Designing a nanobody against a DUF2087 domain-containing protein

A phenylalanine on one of the target's helices lay at the heart of this binding site, among other aromatic side chains and near several charged ones. The target was a DUF2087 domain-containing protein from Unaquatrovirus, possibly a single domain of it, and the binder was a 126-residue nanobody. Nothing was measured in a laboratory: every structure was predicted, and every effect was judged from the computed interface.

Target sequence: MYQNKIYRVTFLIKQLLEFRVIKKSDWEVFDMSPEMDNKTIMRDIAEIKRLMKDIYGYELVYNRNENHYELR

Starting nanobody: QVQLQESGGGLVQAGGSLRLSCAASGNISSFFYVGWYRQAPGKERELVASIPFGDFTFYADSVKGRFTISRDNAKNTVYLQMNSLKPEDTAVYYCAARVRLRGRRPPRPRYPEEYWGQGTQVTVSS

Structure prediction before any mutation:
């Protein structure tokens, strides 16, 4: 199984910039489906949050009602 | 508002080849993400190949070097060329896509809609 972090994070950022939303299930796009490693997902979210703020000034926040992360 | 239709499945002997197609119709402007999945009887559905962005292609280890995913953006169609087929490749193959829709887009967060085809059977005999 190919688990390249650069390609994973690039896809997630691409979706986030276009649609403003990502969900934890989006990590399954890169064949993470049988192993839902929450530690990796939360680490990735923290890094993406920092990049969105530092590069674009966007805030990545969790929407509890929709159960997803969104850019504000 | 978007339909995906798979074709190209069938019965083939081990070592043979098949080419699957997935044509998108309806209110589609372009693919954002597209991939091929398969499900064998009694097993969970698994990713086979995808084009997550640009011309980058992603393959499951079990099919690397044998399968090739490609797309024709003008036709909103995705292909899976399957070579050196094995009995273990026997499954129903599905295409799935997240798409960009035609028309005005509101400037608010919205999760991209995901569409699935009905599936096409591939059977590889020994």
């Amino acid at each position: 199984m190919y688990q390249n972090k650069i390609y994973r994070v690039t896809f997630l950022i691409k979706q986030l910039l276009e649609f403003r939303v990502i969900k934890k299930s989006d990590w399954e796009v890169f064949d993470m489906s049988p192993e839902m490693d929450n530690k990796t997902i939360m680490r990735d979210i923290a890094e993406i949050k920092r990049l969105m703020k530092d590069i674009y000034g966007y805030e990545l926040v969790y929407n509890r009602n929709e159960n997803h992360y969104e850019l504000r | 508002q978007v339909q995906l239709q798979e074709s190209g499945g069938g019965l083939v002997q081990a070592g043979g080849s098949l080419r699957l197609s997935c044509a998108a119709s309806g209110n589609i402007s372009s693919f954002f993400y597209v991939g091929w999945y398969r499900q064998a009887p009694g097993k969970e559905r698994e990713l086979v190949a995808s084009i997550p962005f640009g011309d980058f292609t992603f393959y499951a280890d079990s099919v690397k070097g044998r399968f090739t995913i490609s797309r024709d953006n003008a036709k909103n169609t995705v292909y899976l060329q399957m070579n050196s087929l094995k009995p273990e490749d026997t499954a129903v193959y599905y295409c799935a896509a997240r798409v960009r829709l035609r028309g005005r887009r509101p400037p608010r967060p919205r999760y991209p809609e995901e569409y699935w085809g009905q599936g096409t059977q591939v059977t590889v005999s020994s």

Residues are numbered sequentially along each chain, not by an antibody scheme. Each mutant was built from, and compared with, the best design so far, called the incumbent.

The first mutant carried R98K in CDR3. The binder's Arg98 had formed a salt bridge with the target's Asp26 and a hydrogen bond with Gln15. The mutant ranked better and became the incumbent. Lys98 kept the salt bridge but not the hydrogen bond, suggesting that the positive charge mattered more than arginine's broad guanidinium group.

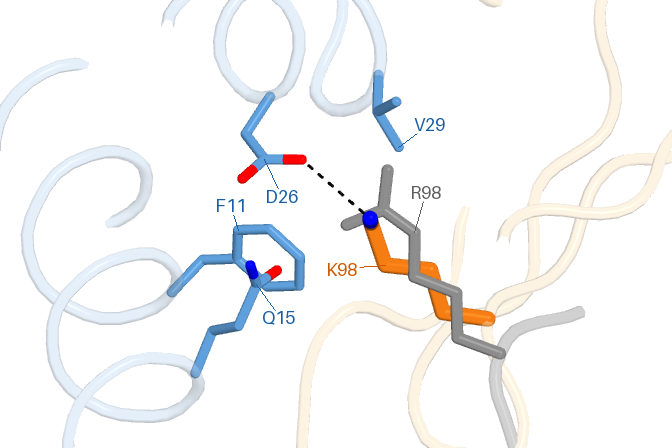
R98K, with the old side chain in gray, the new one in orange, and the target's Phe11, Gln15, Asp26 and Val29 in blue. Dashes in these pictures mark polar contacts in a single prediction; the description keeps to bonds found in a majority of the models.

F58M in CDR2 was then paired with R108P in CDR3. Phe58 had rested against the target's Tyr7, while Arg108 only grazed its Arg20. The calculation favored the pair, and both were carried forward. Met58 reached the target's Tyr7 and Phe30, and Pro108 lay against its Phe19 and Arg20, although the binder's Arg105 lost a hydrogen bond to the backbone of the target's Glu18. Flexible methionine may have fitted the aromatic patch better, or proline may have steadied the loop while removing a charge near Arg20.

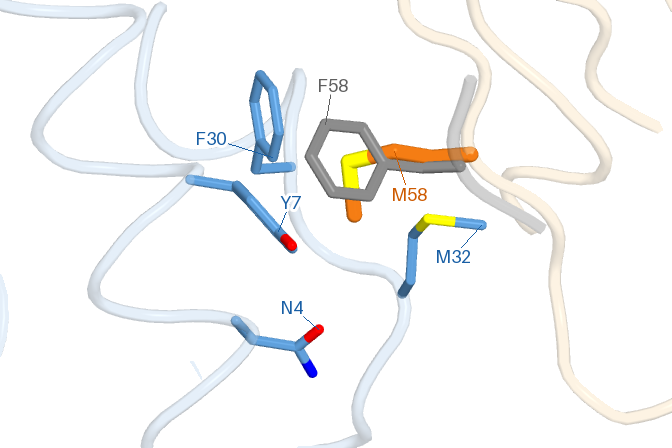
F58M beside the target's Asn4, Tyr7, Phe30 and Met32.

P109L replaced a CDR3 proline that had contacted the target's Arg20 and Glu70. This mutant was a far poorer predicted binder. Leu109 turned to Phe19 instead, the binder's Pro108 left Arg20, and its Arg110 lost a backbone-to-backbone hydrogen bond with Phe19. Proline's ring had probably held this stretch of loop in shape.

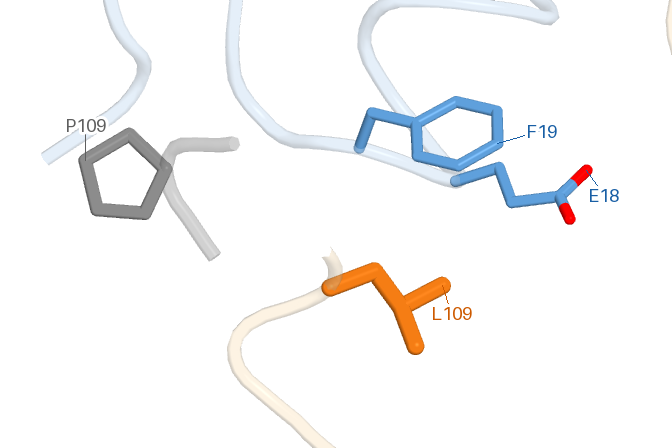
P109L near the target's Glu18 and Phe19, with the old binder laid onto the new pose.

Two CDR2 substitutions, F53G and F56Y, came next. Phe53 had covered the target's Tyr7, Thr10, Phe11 and Lys14, and Phe56 had leaned on Tyr7. The mutant ranked far worse. Tyr56 touched Tyr7 and Phe11, but Gly53 scarcely reached Phe11. Elsewhere in the binder, Pro52 gained Phe11, Lys98 bonded to Gln15, and Met58 lost Tyr7. Stripping a ring from the helix face was a likely cost, though the tyrosine may have contributed.

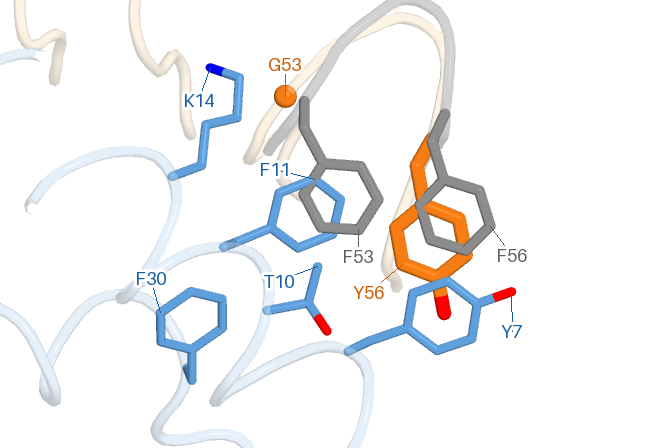
F53G and F56Y with the target's Tyr7, Thr10, Phe11, Lys14 and Phe30.

Another mutant combined P52I with F56Y, altering CDR2 residues that had touched the target's Phe30 and Tyr7, respectively. It was strongly disfavored by the calculation. Ile52 met Phe11, Tyr56 stayed on Tyr7 and hydrogen-bonded to Asn4, and the binder's Leu47 gained Val29. However, the binder's Phe32, Met58 and Pro109 lost the target's Glu18, Tyr7 and Glu70, respectively. These scattered losses suggested a shifted fit, for which the new hydrogen bond did not compensate.

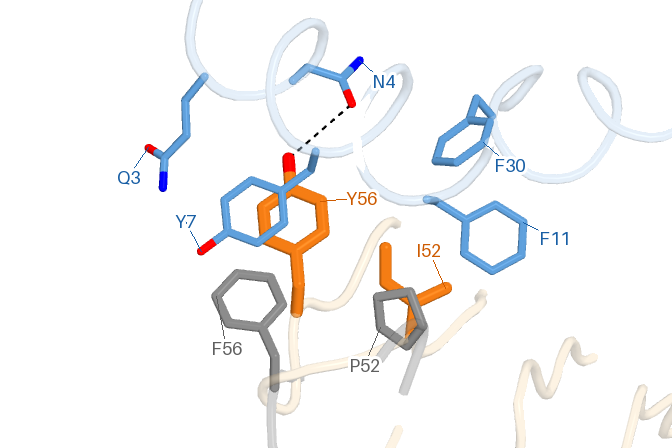
P52I and F56Y with the target's Gln3, Asn4, Tyr7, Phe11 and Phe30.

Y33F, P109L and R110P were made together. Tyr33 in CDR1 had contacted the target's Phe11 and Val29, Pro109 its Arg20 and Glu70, and Arg110 had lain against Phe19, bonded backbone to backbone. The result was a much poorer predicted binder, with no reliable pose from which to read contacts. P109L had been costly alone, and a proline at 110 may have distorted the loop further.

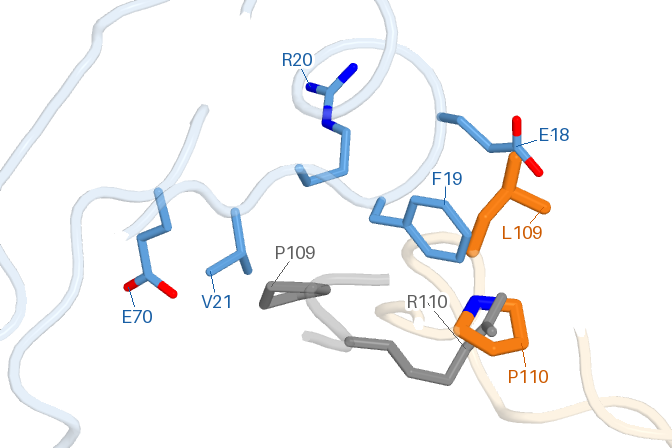
P109L and R110P laid onto the earlier design's pose, near the target's Glu18, Phe19, Arg20, Val21 and Glu70.

Y33F was also tried with P52I and F56Y, at positions facing the target's Phe11 and Val29, Phe30, and Tyr7, in that order. This mutant ranked far worse, and its placement was uncertain. Since the two CDR2 substitutions had already fared badly together, the role of Tyr33's hydroxyl remained unknown.

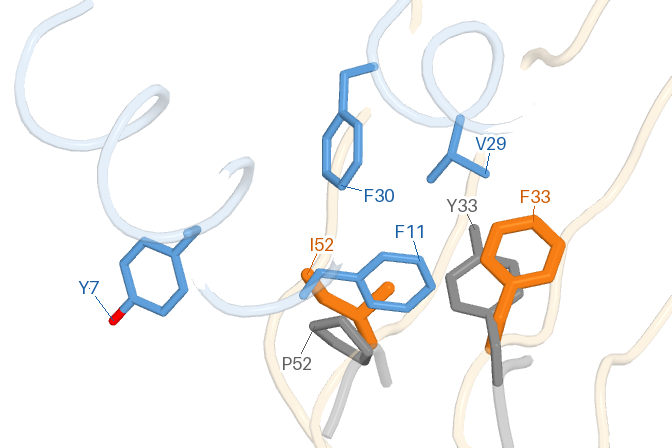
P52I and Y33F near the target's Tyr7, Phe11, Val29 and Phe30.

P52I and P109L exchanged two prolines, one that had touched the target's Phe30 and one its Arg20 and Glu70. The calculation heavily disfavored the combination and gave no trustworthy pose. Losing Pro109 could have been enough, so little was learned about Ile52.

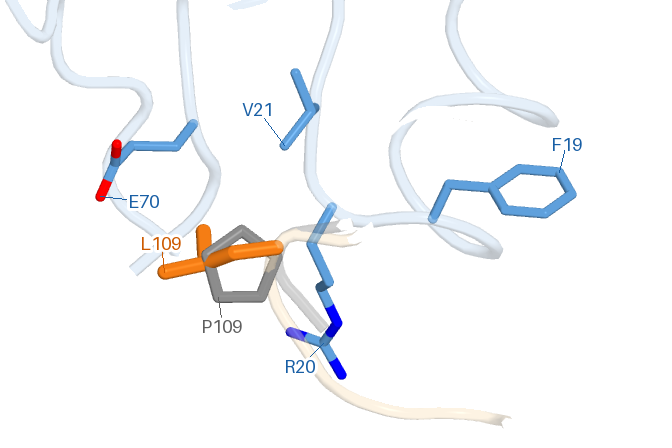
P109L near the target's Phe19, Arg20, Val21 and Glu70.

F32H and R100H introduced histidines into CDR1 and CDR3. Phe32 had nestled among the target's Phe11, Lys14, Gln15, Glu18 and Phe19, while Arg100 formed a salt bridge with Glu18, close to the like charge of Lys14. The mutant ranked much worse. His32 kept most of the packing and hydrogen-bonded to Lys14, Gln15 and Glu18; His100 bonded to Glu18 and touched Phe19. The added hydrogen bonds apparently could not replace a nonpolar ring, a full positive charge, or both.

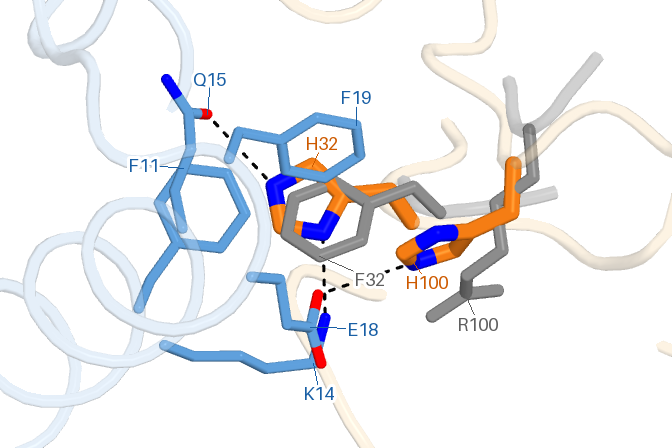
F32H and R100H with the target's Phe11, Lys14, Gln15, Glu18 and Phe19.

P52L and R110Q changed the binder's contact with the target's Phe30 and its backbone-bonded partner for Phe19. A far poorer predicted binder resulted, without a dependable pose. Glutamine can make the same backbone bond as arginine, so the earlier contacts offered no clear explanation.

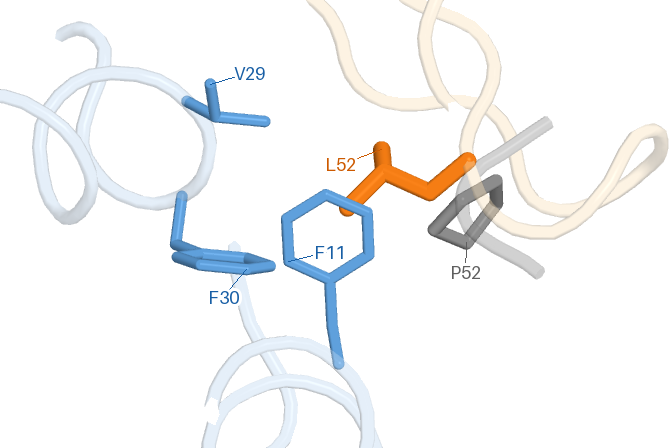
P52L near the target's Phe11, Val29 and Phe30.

The next mutant carried P52G, R110Y and Y111G. Pro52 and Arg110 had touched the target's Phe30 and Phe19, respectively, and Tyr111 in CDR3 had spanned its Val21, Lys23 and Asp26, hydrogen-bonding to the aspartate. The mutant was strongly disfavored and could not be placed with confidence. The glycines removed packing surface and plausibly loosened both loops.

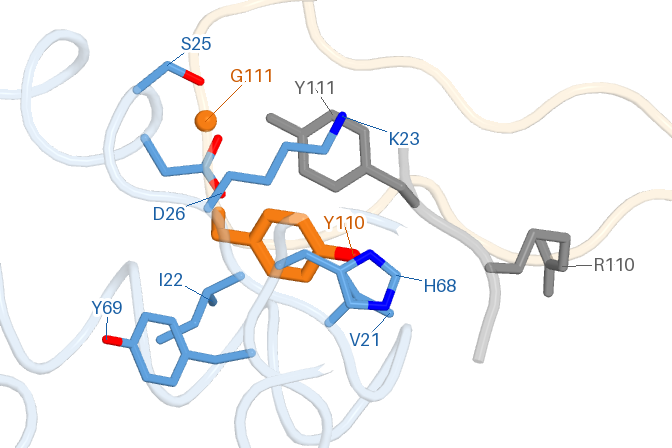
Y111G and R110Y laid onto the earlier design's pose, near target residues including Val21, Lys23 and Asp26.

Y59F, Y111F and P112L followed. Tyr59 in CDR2 had only brushed the target's Met32, Tyr111 had covered Val21 and Lys23 while bonding to Asp26, and Pro112 had sat against Gln15 and Phe19. Together they ranked far worse, leaving the pose in doubt. Phenylalanine could not supply the hydroxyl for Asp26, and leucine may have reshaped CDR3, but neither effect was isolated.

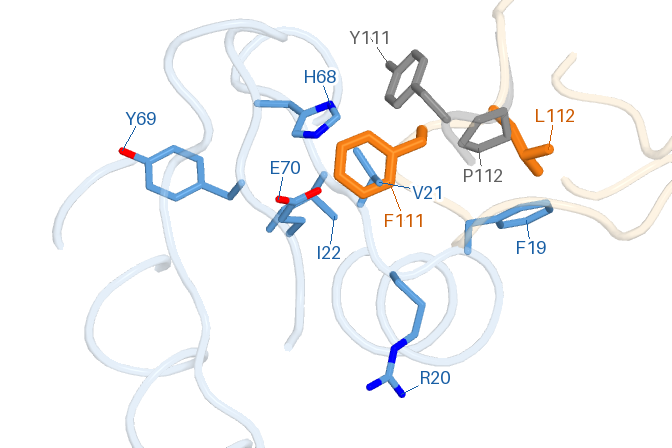
Y111F and P112L laid onto the earlier design's pose, near target residues including Phe19, Arg20 and Val21.

Y111S alone replaced the tyrosine that had engaged the target's Val21, Lys23 and Asp26. It gave a poorer predicted binder. Ser111 hardly reached Val21 and Lys23 and made no bond to Asp26. The ring evidently served both as packing surface and as a spacer that delivered the hydroxyl to its partner.

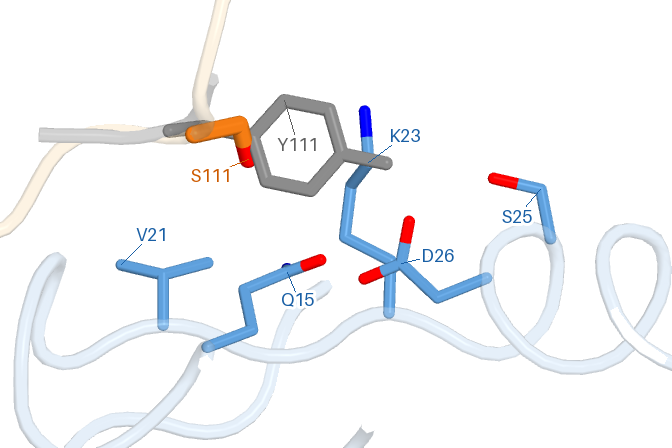
Y111S with the target's Gln15, Val21, Lys23, Ser25 and Asp26.

Y33M, F56W and K98T altered all three loops. Tyr33 had touched the target's Phe11 and Val29, Phe56 its Tyr7, and Lys98 had paired with Asp26. The calculation disfavored this mutant by a wide margin and settled on no credible pose. Threonine could not form the salt bridge, although the lost ring at 33 or the bulkier one at 56 may also have mattered.

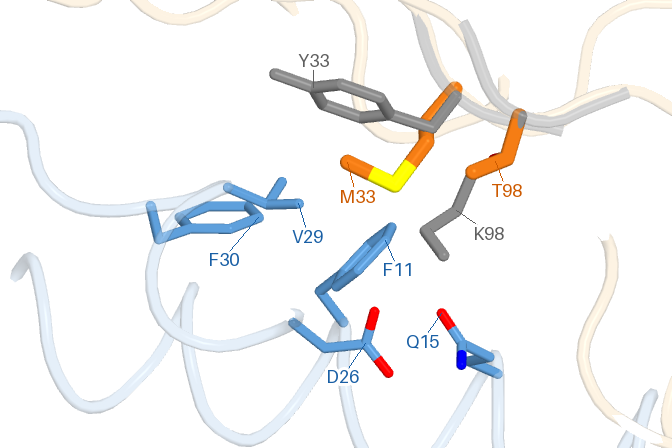
Y33M and K98T laid onto the earlier design's pose, near the target's Phe11, Gln15, Asp26, Val29 and Phe30.

P52I was then combined with T57F in CDR2 and E114L in CDR3. Pro52 had contacted the target's Phe30, Thr57 had no consistent partner, and Glu114 just skimmed Val29. This mutant was a better predicted binder and became the incumbent. Ile52 packed against Phe11, while Phe57 and Leu114 remained as peripheral as their predecessors. The binder's Leu47 gained a backbone hydrogen bond to the target's Asp31, though Met58 lost Phe30, Pro108 lost Phe19, and Pro109 lost Arg20. Nonpolar contact with Phe11 may have helped, but Ile52 had also appeared in disfavored mutants, so its companions seemed to matter. The contacts did not show how.

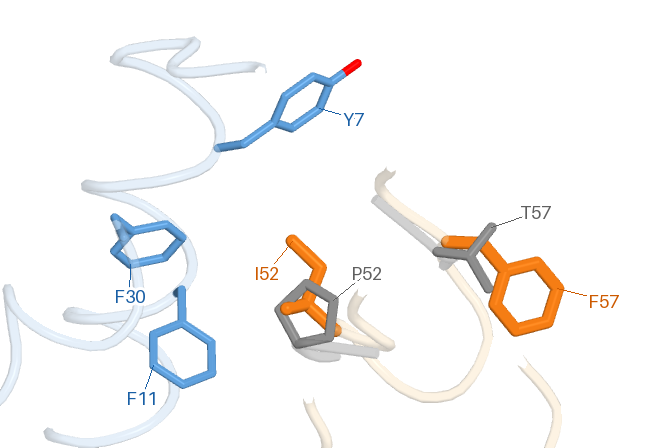
P52I and T57F near the target's Tyr7, Phe11 and Phe30.

I52L swapped the isoleucine resting on the target's Phe11 for its isomer. The mutant ranked about the same, and the incumbent stayed. Leu52 touched both Phe11 and Phe30, suggesting that either branched nonpolar side chain suited this spot.

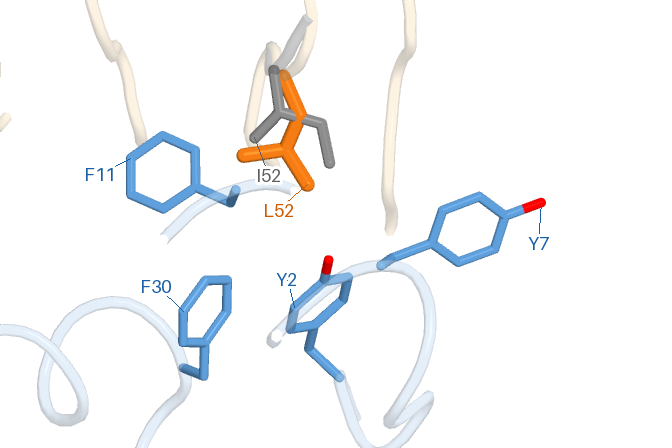
I52L with the target's Tyr2, Tyr7, Phe11 and Phe30.

The best design overall carried P52I, T57F, F58M, R98K, R108P and E114L. It ranked far better than the starting nanobody, with a confidently predicted interface.

Final nanobody: QVQLQESGGGLVQAGGSLRLSCAASGNISSFFYVGWYRQAPGKERELVASIIFGDFFMYADSVKGRFTISRDNAKNTVYLQMNSLKPEDTAVYYCAAKVRLRGRRPPPPRYPELYWGQGTQVTVSS

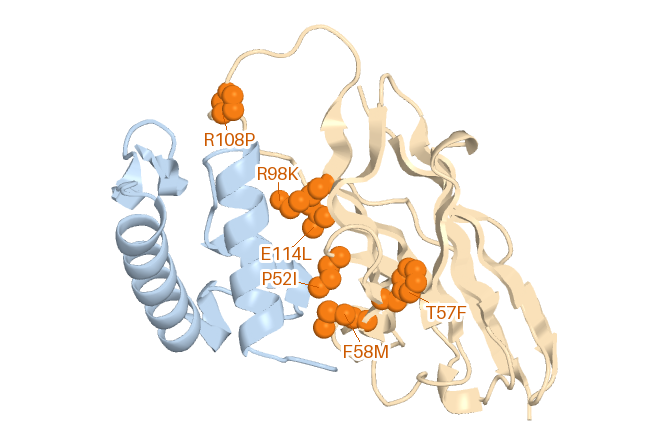
The final complex, with the target in pale blue, the binder in pale orange, and side chains that differ from the start as orange spheres.

The predictions favored a largely nonpolar cover around the target's Phe11, supplied by the binder's Phe32, Tyr33, Phe53 and an isoleucine or leucine at 52. Phe56 and Met58 extended it over the target's Tyr7, and Pro112 covered its Gln15 and Phe19. The acidic residues were best matched by positive charges, Lys98 for Asp26 and Arg100 for Glu18, with the binder's Tyr111 also bonding to Asp26. In the framework, Tyr37 and Leu47 added hydrogen bonds to the target's Val29 and Asp31.

The clearest things to avoid, each shown by a single substitution, were leucine in place of Pro109 and serine in place of Tyr111. Mutants that shrank Phe53, changed Phe56, or traded Phe32 and Arg100 for histidines were also disfavored, though only combinations were tested. Overall, the calculation favored preserving the aromatic packing, both salt bridges and the shape of CDR3 over adding hydrogen bonds at their expense.